What a Nanobody Needs to Grip a UpxY Antiterminator

The surface covered here is a patch of helices, loops and a strand on a UpxY family transcription antiterminator from Odoribacter splanchnicus. The binder is a nanobody, with three variable loops, CDR1 to CDR3. All structures and binding outcomes here are computer predictions, not measurements.

Target: MESVFSWYAVYTAARAEKKVKERLDQIGIENYLPLRTEYRVWSDRKKKVSVPLISGYIFVHIKEETFVPVLTTPGVVTFLKEKGKAVAIPAEQIERLRFVENQADEPLEISYEDIPAGTLVEVVRGKLGIFSKCP

Starting nanobody: QVKLEESGGGLVQAGRSLRLSCAASEHIFRKYNMGWFRQAPGKERESVAVIFVASGGPSYADSVKGRFTISRDNAKKTLYLQMNSLKPEDTAVYYCAAMDPLTGKATSWGQGTQVTVSS

Computed backbone of the complex, before any changes:
């Protein structure tokens, strides 16, 4: 049986998401860091900043052979796991997250522990449903 | 004897545009992630833009996001970097690279093309 590319969620050190993205790009490992625009208010103006849509996470599209290179990237803590194993995320859930990213104007949160393969999308939809439908 | 061949560098005024091209083999285009890297004098080589073979999606350095666009033409086996609104800080040697998606290492580099942005 040959390994296949799958998506995995990677937990990063606090505020390291963009640095991890840069480091993964540097070594050519496919990754997806969903972002949102946040406005931060200073006394007489707003500043526009781009921040992670899901704090503490970046997604990687890799085969199992590439787990070690990802784990040894500075700022990476671990893969999101279920029962001690990295959780492969179905590609359609990543595509739904890309759609959410294009529509989102508020932060999303994800549990840091034991998220089954189907749960990532449910957690994201729940937060968006609350914010999107009832501003 | 498959090589990465860059072209399109030169001297330009700040605010202007350049388009870099990188010719590669069909094998490279089908199996490798590709990207543009740059190295300014006295600095480490850094990724500028990468494009992933599996998704076709790009990733950009923050310093170039919104100004640069990476693209590829599979029929011509050519990778492009459209560089708009150039700044003096963009001055560097730009390299095309092919990167093995399994090992996390660049496996082929072009010779580099100089881009110089004057104020």
């Amino acid at each position: 049986m040959e390994s296949v590319f799958s998506w995995y969620a990677v937990y990063t050190a606090a505020r390291a998401e963009k640095k991890v993205k840069e480091r993964l790009d540097q070594i050519g490992i496919e990754n997806y860091l969903p972002l949102r625009t946040e406005y931060r208010v200073w006394s007489d103006r707003k500043k526009k900043v781009s921040v992670p849509l899901i704090s503490g996470y970046i997604f990687v599209h890799i085969k199992e052979e590439t787990f070690v290179p990802v784990l040894t990237t500075p700022g990476v803590v671990t893969f999101l796991k279920e029962k001690g194993k990295a959780v492969a995320i179905p590609a359609e859930q990543i595509e739904r997250l890309r759609f959410v990213e294009n529509q989102a104007d508020e932060p999303l949160e994800i549990s840091y522990e034991d998220i089954p393969a189907g749960t990532l999308v449910e957690v994201v939809r729940g937060k968006l449903g609350i914010f999107s439908k009832c501003p | 004897q498959v090589k990465l061949e860059e072209s399109g560098g030169g001297l330009v005024q700040a605010g202007r545009s350049l388009r870099l091209s990188c010719a590669a083999s069909e094998h490279i285009f089908r199996k490798y992630n590709m990207g543009w890297f740059r190295q300014a004098p006295g600095k480490e080589r850094e990724s500028v833009a990468v494009i992933f073979v599996a998704s076709g999606g790009p990733s950009y350095a923050d310093s170039v996001k919104g100004r640069f666009t990476i693209s590829r033409d599979n029929a011509k086996k050519t990778l492009y970097l459209q560089m708009n609104s150039l700044k003096p800080e963009d001055t560097a040697v730009y390299y095309c690279a092919a990167m093995d998606p399994l090992t996390g290492k660049a496996t082929s580099w072009g010779q580099g093309t100089q881009v110089t942005v004057s104020s």

Numbering runs sequentially along each chain, not by an antibody scheme. Each step changes the incumbent, the best design so far, and is compared with it. Changed residues are always the binder's, and the residues they touch are the target's.

1. Q: Pro101 in CDR3 rests against target Phe5. What does Pro101Leu do? A: It is expected to hurt badly, and the model cannot place the binder reliably. Proline's rigidity may support this version of the loop.

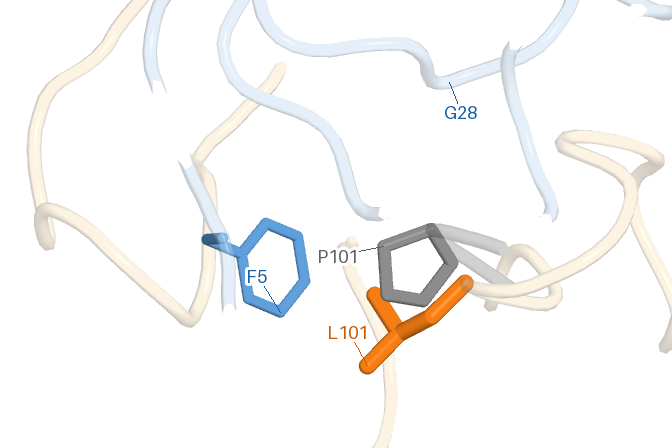
Pro101Leu near Phe5 and Gly28, with the old side chain gray, the new one orange and target residues blue. Each close-up shows one of several predicted models, with close polar atoms joined by dashes; the description keeps to bonds found in a majority of the models.

2. Q: Phe52 in CDR2 lies on target Ile29 and Glu30, while Leu102 touches Lys63 and hydrogen-bonds through its backbone to Thr66. How do Phe52Leu and Leu102Asn fare? A: Predicted affinity decreases sharply, with no dependable pose. Losing either the ring or the greasy leucine could be responsible.

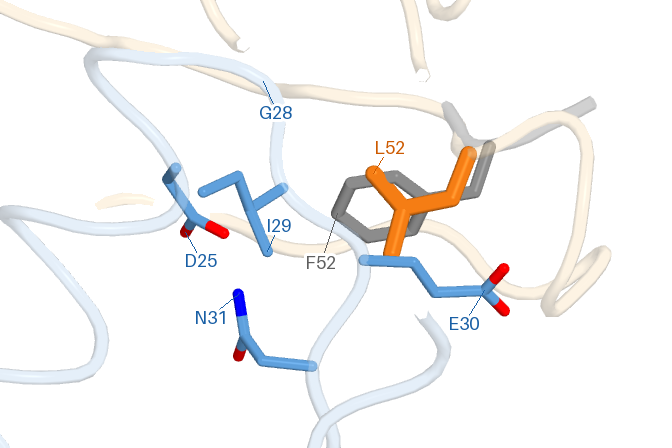
Phe52Leu overlaid on the earlier pose, near target Ile29 and Glu30.

3. Q: Phe52 covers target Ile29 and Glu30, and Thr103 grazes Pro69. What about Phe52Tyr with Thr103Ser? A: The pair is predicted to be neutral, so the incumbent stays. Tyr52 keeps the Glu30 contact, Ser103 still grazes Pro69, and other contacts are both gained and lost. Tyrosine's similar ring may explain the tolerance.

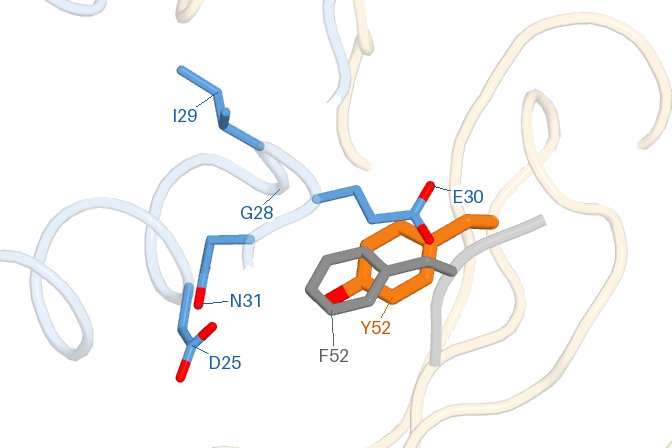
Phe52Tyr near target Ile29 and Glu30.

4. Q: Asn33 in CDR1 hydrogen-bonds to the backbone of target Gly28, and Leu102 meets Lys63 and Thr66. What follows from Asn33Ser with Leu102Val? A: The calculation favors them, and both are carried forward. Ser33 keeps the bond and nestles against Gly28, which binder Phe52 now reaches too. Val102 trades Lys63 for Glu65 and retains its Thr66 bond. Smaller side chains may allow closer seating, though neither change is tested alone.

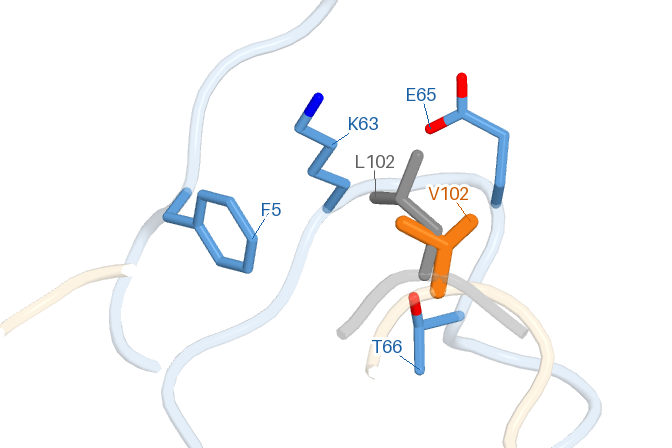
Leu102Val near target Lys63, Glu65 and Thr66.

5. Q: Pro101 still touches target Phe5. What does Pro101Leu do in this background? A: Predicted affinity increases, and Leu101 is kept. It spreads over Phe5, Gly28 and Ile29, and its backbone takes over the Thr66 bond from Val102. The reversal from step 1 suggests that Ser33, Val102 or both let leucine settle into this nonpolar spot.

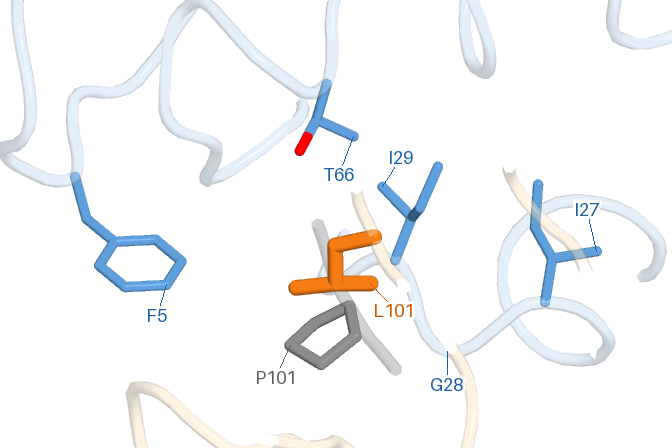
Pro101Leu near target Phe5, Gly28, Ile29 and Thr66.

6. Q: Phe52 now spans target Gly28, Ile29 and Glu30. How does Phe52Lys compare? A: It is far inferior by the score, and its placement is uncertain. Lysine could in principle pair with Glu30, but a flexible charged chain probably cannot replace a broad ring.

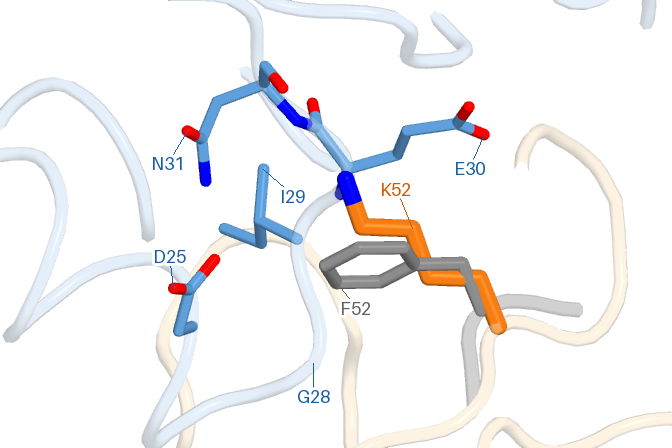
Phe52Lys overlaid on the earlier pose, near target Gly28, Ile29 and Glu30.

7. Q: Phe52 covers target Gly28 to Glu30, Ala54 touches Phe5, Met99 lies on Ile27 and Gly28, and Thr103 brushes Pro69. What of Phe52Tyr, Ala54Thr, Met99Thr and Thr103Glu together? A: The set is predicted to be highly deleterious, leaving no trustworthy pose. Tyrosine's earlier tolerance casts suspicion on the other changes, although the background differs.

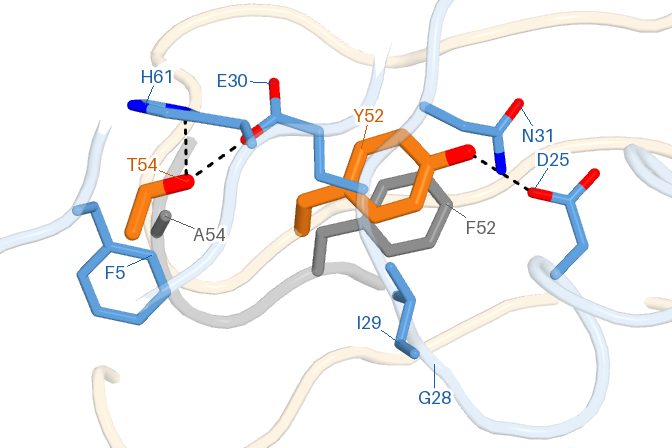
Phe52Tyr and Ala54Thr near target Phe5, Ile29 and Glu30.

8. Q: Ser33 bonds to target Gly28, and Leu101 contacts Phe5, Gly28, Ile29 and Thr66. How do Ser33Glu and Leu101Phe perform? A: They are strongly disfavored by the calculation, which finds no convincing arrangement. Both add bulk near Gly28, so crowding is plausible, as is a poorly accommodated charge.

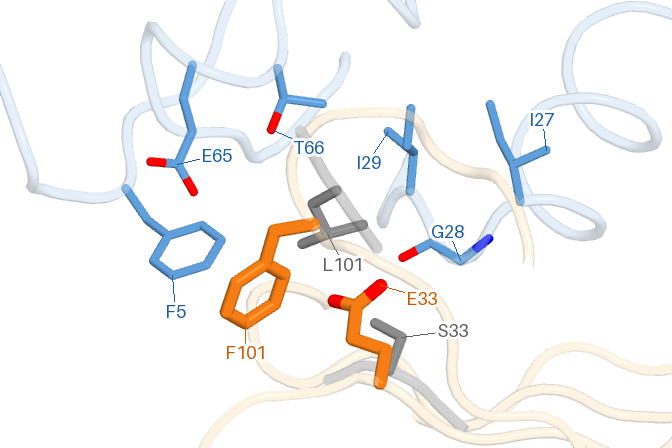
Ser33Glu and Leu101Phe overlaid on the earlier pose, near target Phe5, Gly28 and Ile29.

9. Q: Thr103 only skims target Pro69. What happens with Thr103Trp? A: It is expected to hurt. The large ring likewise only skims Pro69, so it gains nothing, but the contacts do not explain the decline.

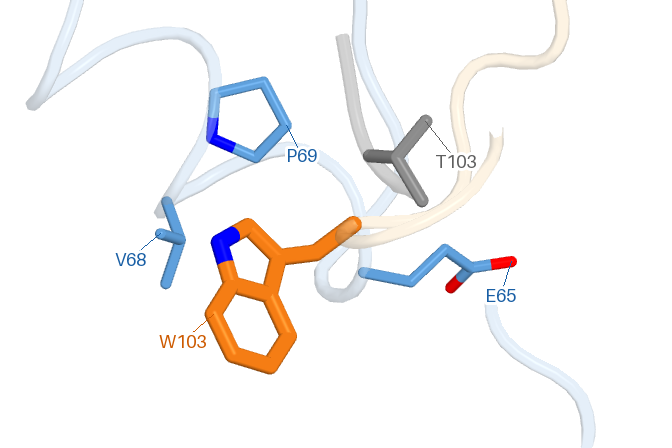
Thr103Trp near target Glu65, Val68 and Pro69.

10. Q: Phe52 lies across target Gly28 to Glu30. What is the effect of Phe52His? A: Predicted affinity decreases steeply, and no reliable pose emerges. Aromaticity alone seems insufficient, perhaps because histidine's ring is smaller and more polar.

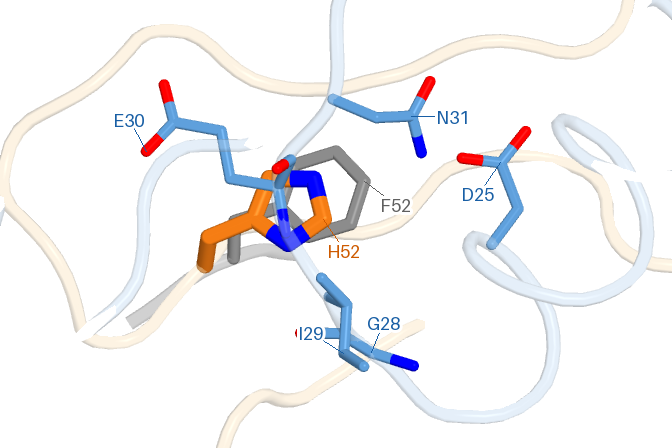
Phe52His near target Gly28, Ile29 and Glu30.

11. Q: Lys31 and Gly57 make no lasting contact, Ala54 touches target Phe5, and Leu101 meets Phe5, Gly28, Ile29 and Thr66. What comes of Lys31Thr, Ala54Ser, Gly57Ala and Leu101Ile? A: The set is predicted to be beneficial and becomes the incumbent. Ser54 keeps Phe5, reaches His61 and hydrogen-bonds to Glu30. Ile101 preserves leucine's contacts, Ala57 grazes Glu30, and Thr31 remains unengaged. The serine hydroxyl suits a carboxylate and may contribute, but its share is not isolated.

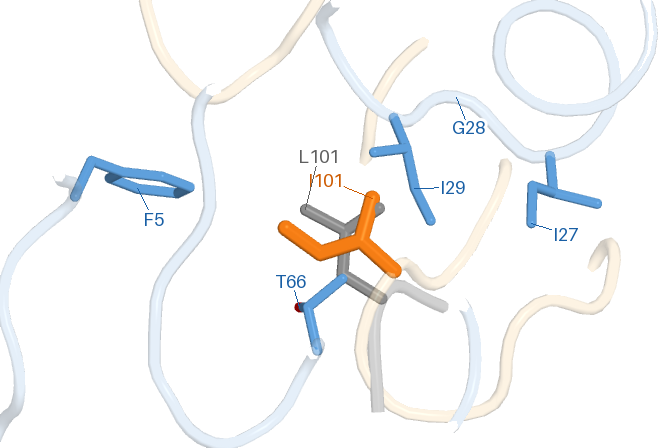
Leu101Ile near target Phe5, Gly28, Ile29 and Thr66.

12. Q: Val50 sits against target Asp25, and Ser55 hydrogen-bonds to Glu30. How do Val50Trp and Ser55Thr compare? A: The pair is much inferior by the score. Yet Trp50 bonds to the Asp25 backbone and extends onto Gln26 and Gly28, while Thr55 keeps its bond and leans on Glu30. These richer contacts do not explain the loss; the extra bulk may strain the fit.

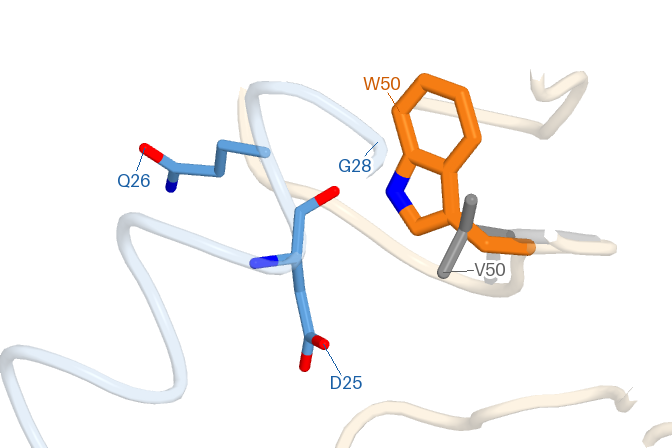
Val50Trp near target Asp25, Gln26 and Gly28.

13. Q: Thr103 lightly touches target Pro69. What does Thr103Leu bring? A: Predicted affinity is essentially unchanged, and threonine stays. Leucine makes the same glancing contact, suggesting a peripheral position with little to offer.

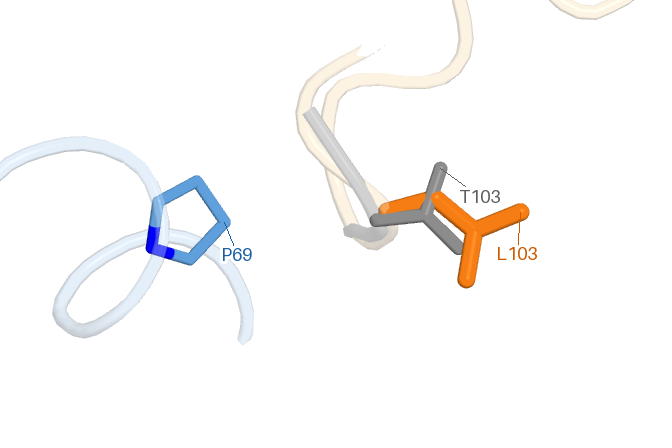
Thr103Leu near target Pro69.

14. Q: Phe52 covers target Asp25 and Gly28 to Glu30, Ser54 and Ser55 bond to Glu30, and Ile101 lies on Phe5, Gly28 and Ile29. What about Phe52Gln, Ser54Pro, Ser55Tyr and Ile101Glu? A: They are expected to hurt severely, and the model settles on no firm pose. Both nonpolar anchors turn polar and both serines disappear, so several causes are possible.

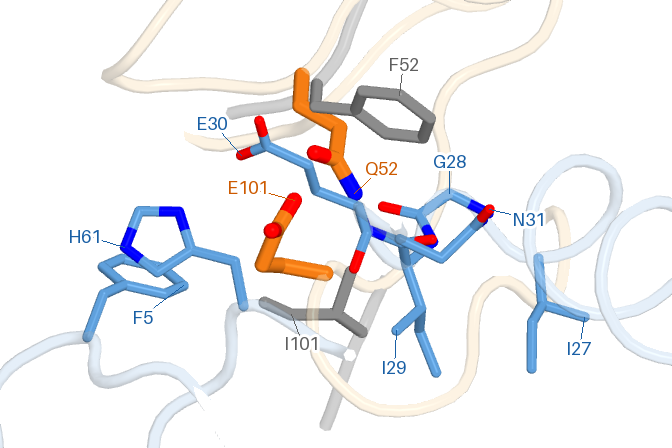
Phe52Gln and Ile101Glu overlaid on the earlier pose, near target Phe5, Ile29 and Glu30.

15. Q: Phe52 touches target Asp25 and Gly28 to Glu30, and Ser59 hydrogen-bonds to Asp25. How do Phe52Met and Ser59Phe fare? A: The calculation heavily disfavors them. Met52 holds Gly28 to Glu30 but misses Asp25, which Phe59 touches without a hydrogen bond. Binder Phe37 also loses Gln26, and Met99 loses Gly28. Covering a carboxylate while removing its partner may be costly, as may losing the ring at 52.

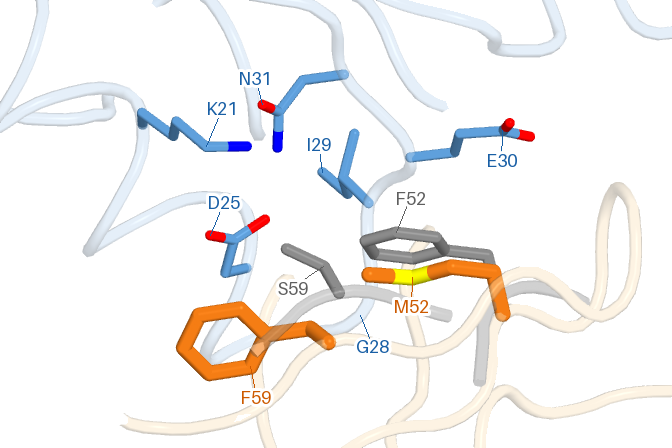
Phe52Met and Ser59Phe near target Asp25, Ile29 and Glu30.

16. Q: Ile101 contacts target Phe5, Gly28, Ile29 and Thr66, and Val102 rests on Glu65. What follows from Ile101Val with Val102Asp? A: Predicted affinity decreases greatly. The binder shifts, putting Val101 against Glu95 and bonding the Asp102 backbone to Arg98. A shorter anchor, or repulsion from Glu65, may undermine the earlier pose.

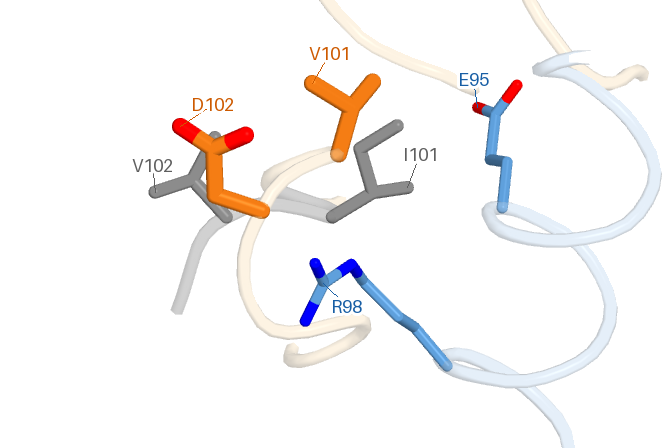
Ile101Val and Val102Asp near target Glu95 and Arg98, with the old binder overlaid on the new pose.

17. Q: Ser33 bonds to target Gly28, and Val102 touches Glu65. What do Ser33Asn and Val102Asp do? A: They are predicted to be very deleterious, with no credible placement. Asp102 recurs from step 16, which supports repulsion from Glu65, but restoring Asn33 may also cost room beside Ile101.

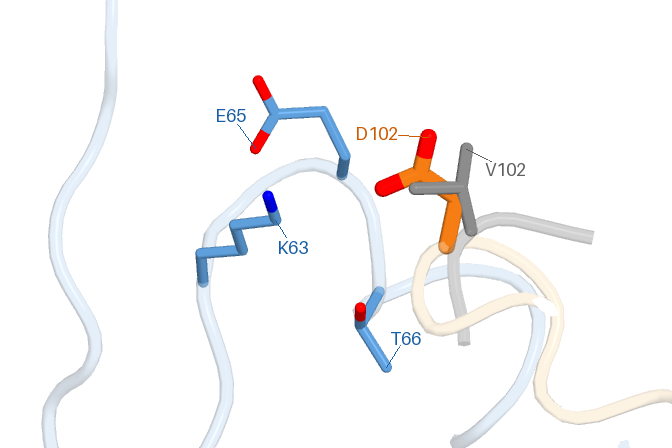
Val102Asp overlaid on the earlier pose, near target Lys63, Glu65 and Thr66.

18. Q: Gly104 makes faint contact with target Ile27 and Pro69. What is the effect of Gly104Arg? A: The variant is inferior by the score. Arg104 lies on Ile27 and Thr73, hydrogen-bonding to Thr73 and the Pro69 backbone. However, binder Ile101 gains Pro69 while losing Phe5 and Thr66, and Ser54 loses His61. New edge contacts apparently come at the center's expense.

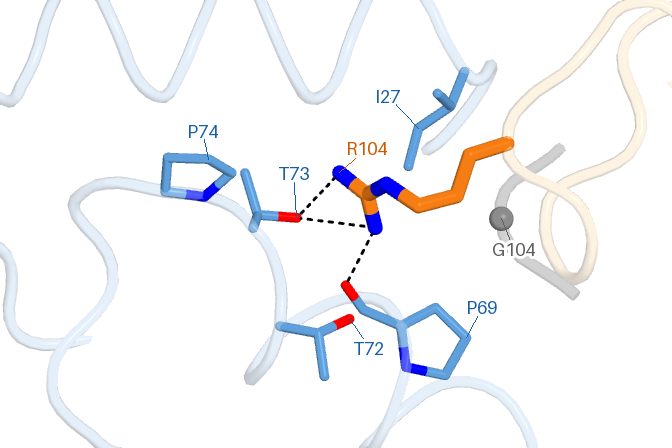
Gly104Arg near target Ile27, Pro69 and Thr73.

The best design is the one from step 11, carrying Lys31Thr, Asn33Ser, Ala54Ser, Gly57Ala, Pro101Ile and Leu102Val. Its predicted binding is far better than the start's, and its interface is confidently modelled.

Final nanobody: QVKLEESGGGLVQAGRSLRLSCAASEHIFRTYSMGWFRQAPGKERESVAVIFVSSGAPSYADSVKGRFTISRDNAKKTLYLQMNSLKPEDTAVYYCAAMDIVTGKATSWGQGTQVTVSS

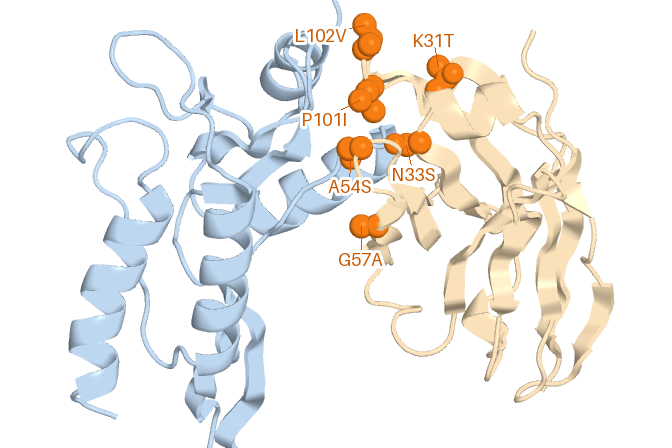
The final complex, with the target pale blue, the binder pale orange and changed side chains as orange spheres.

For this target, the predictions favor close nonpolar cover around its Gly28 and Ile29. On the binder, that means phenylalanine at 52, Met99 beside them, and isoleucine or leucine at 101 reaching target Phe5. The gain at 101 appears only with the compact Ser33 and Val102 in place. Around this center, the preferred design offers small hydroxyls to acids: binder Ser54 and Ser55 to target Glu30, and Ser59 to Asp25. Binder Phe37, Ser47 and Val50 cover target Asp25 and Gln26.

The predictions argue against lysine or histidine at binder position 52, tryptophan at 103 and arginine at 104. Less certainly, since these come only in combinations, they discourage acids at 33, 101 and 102 and large rings at 50, 59 and 101. Preserving the central fit appears to matter more than adding contacts.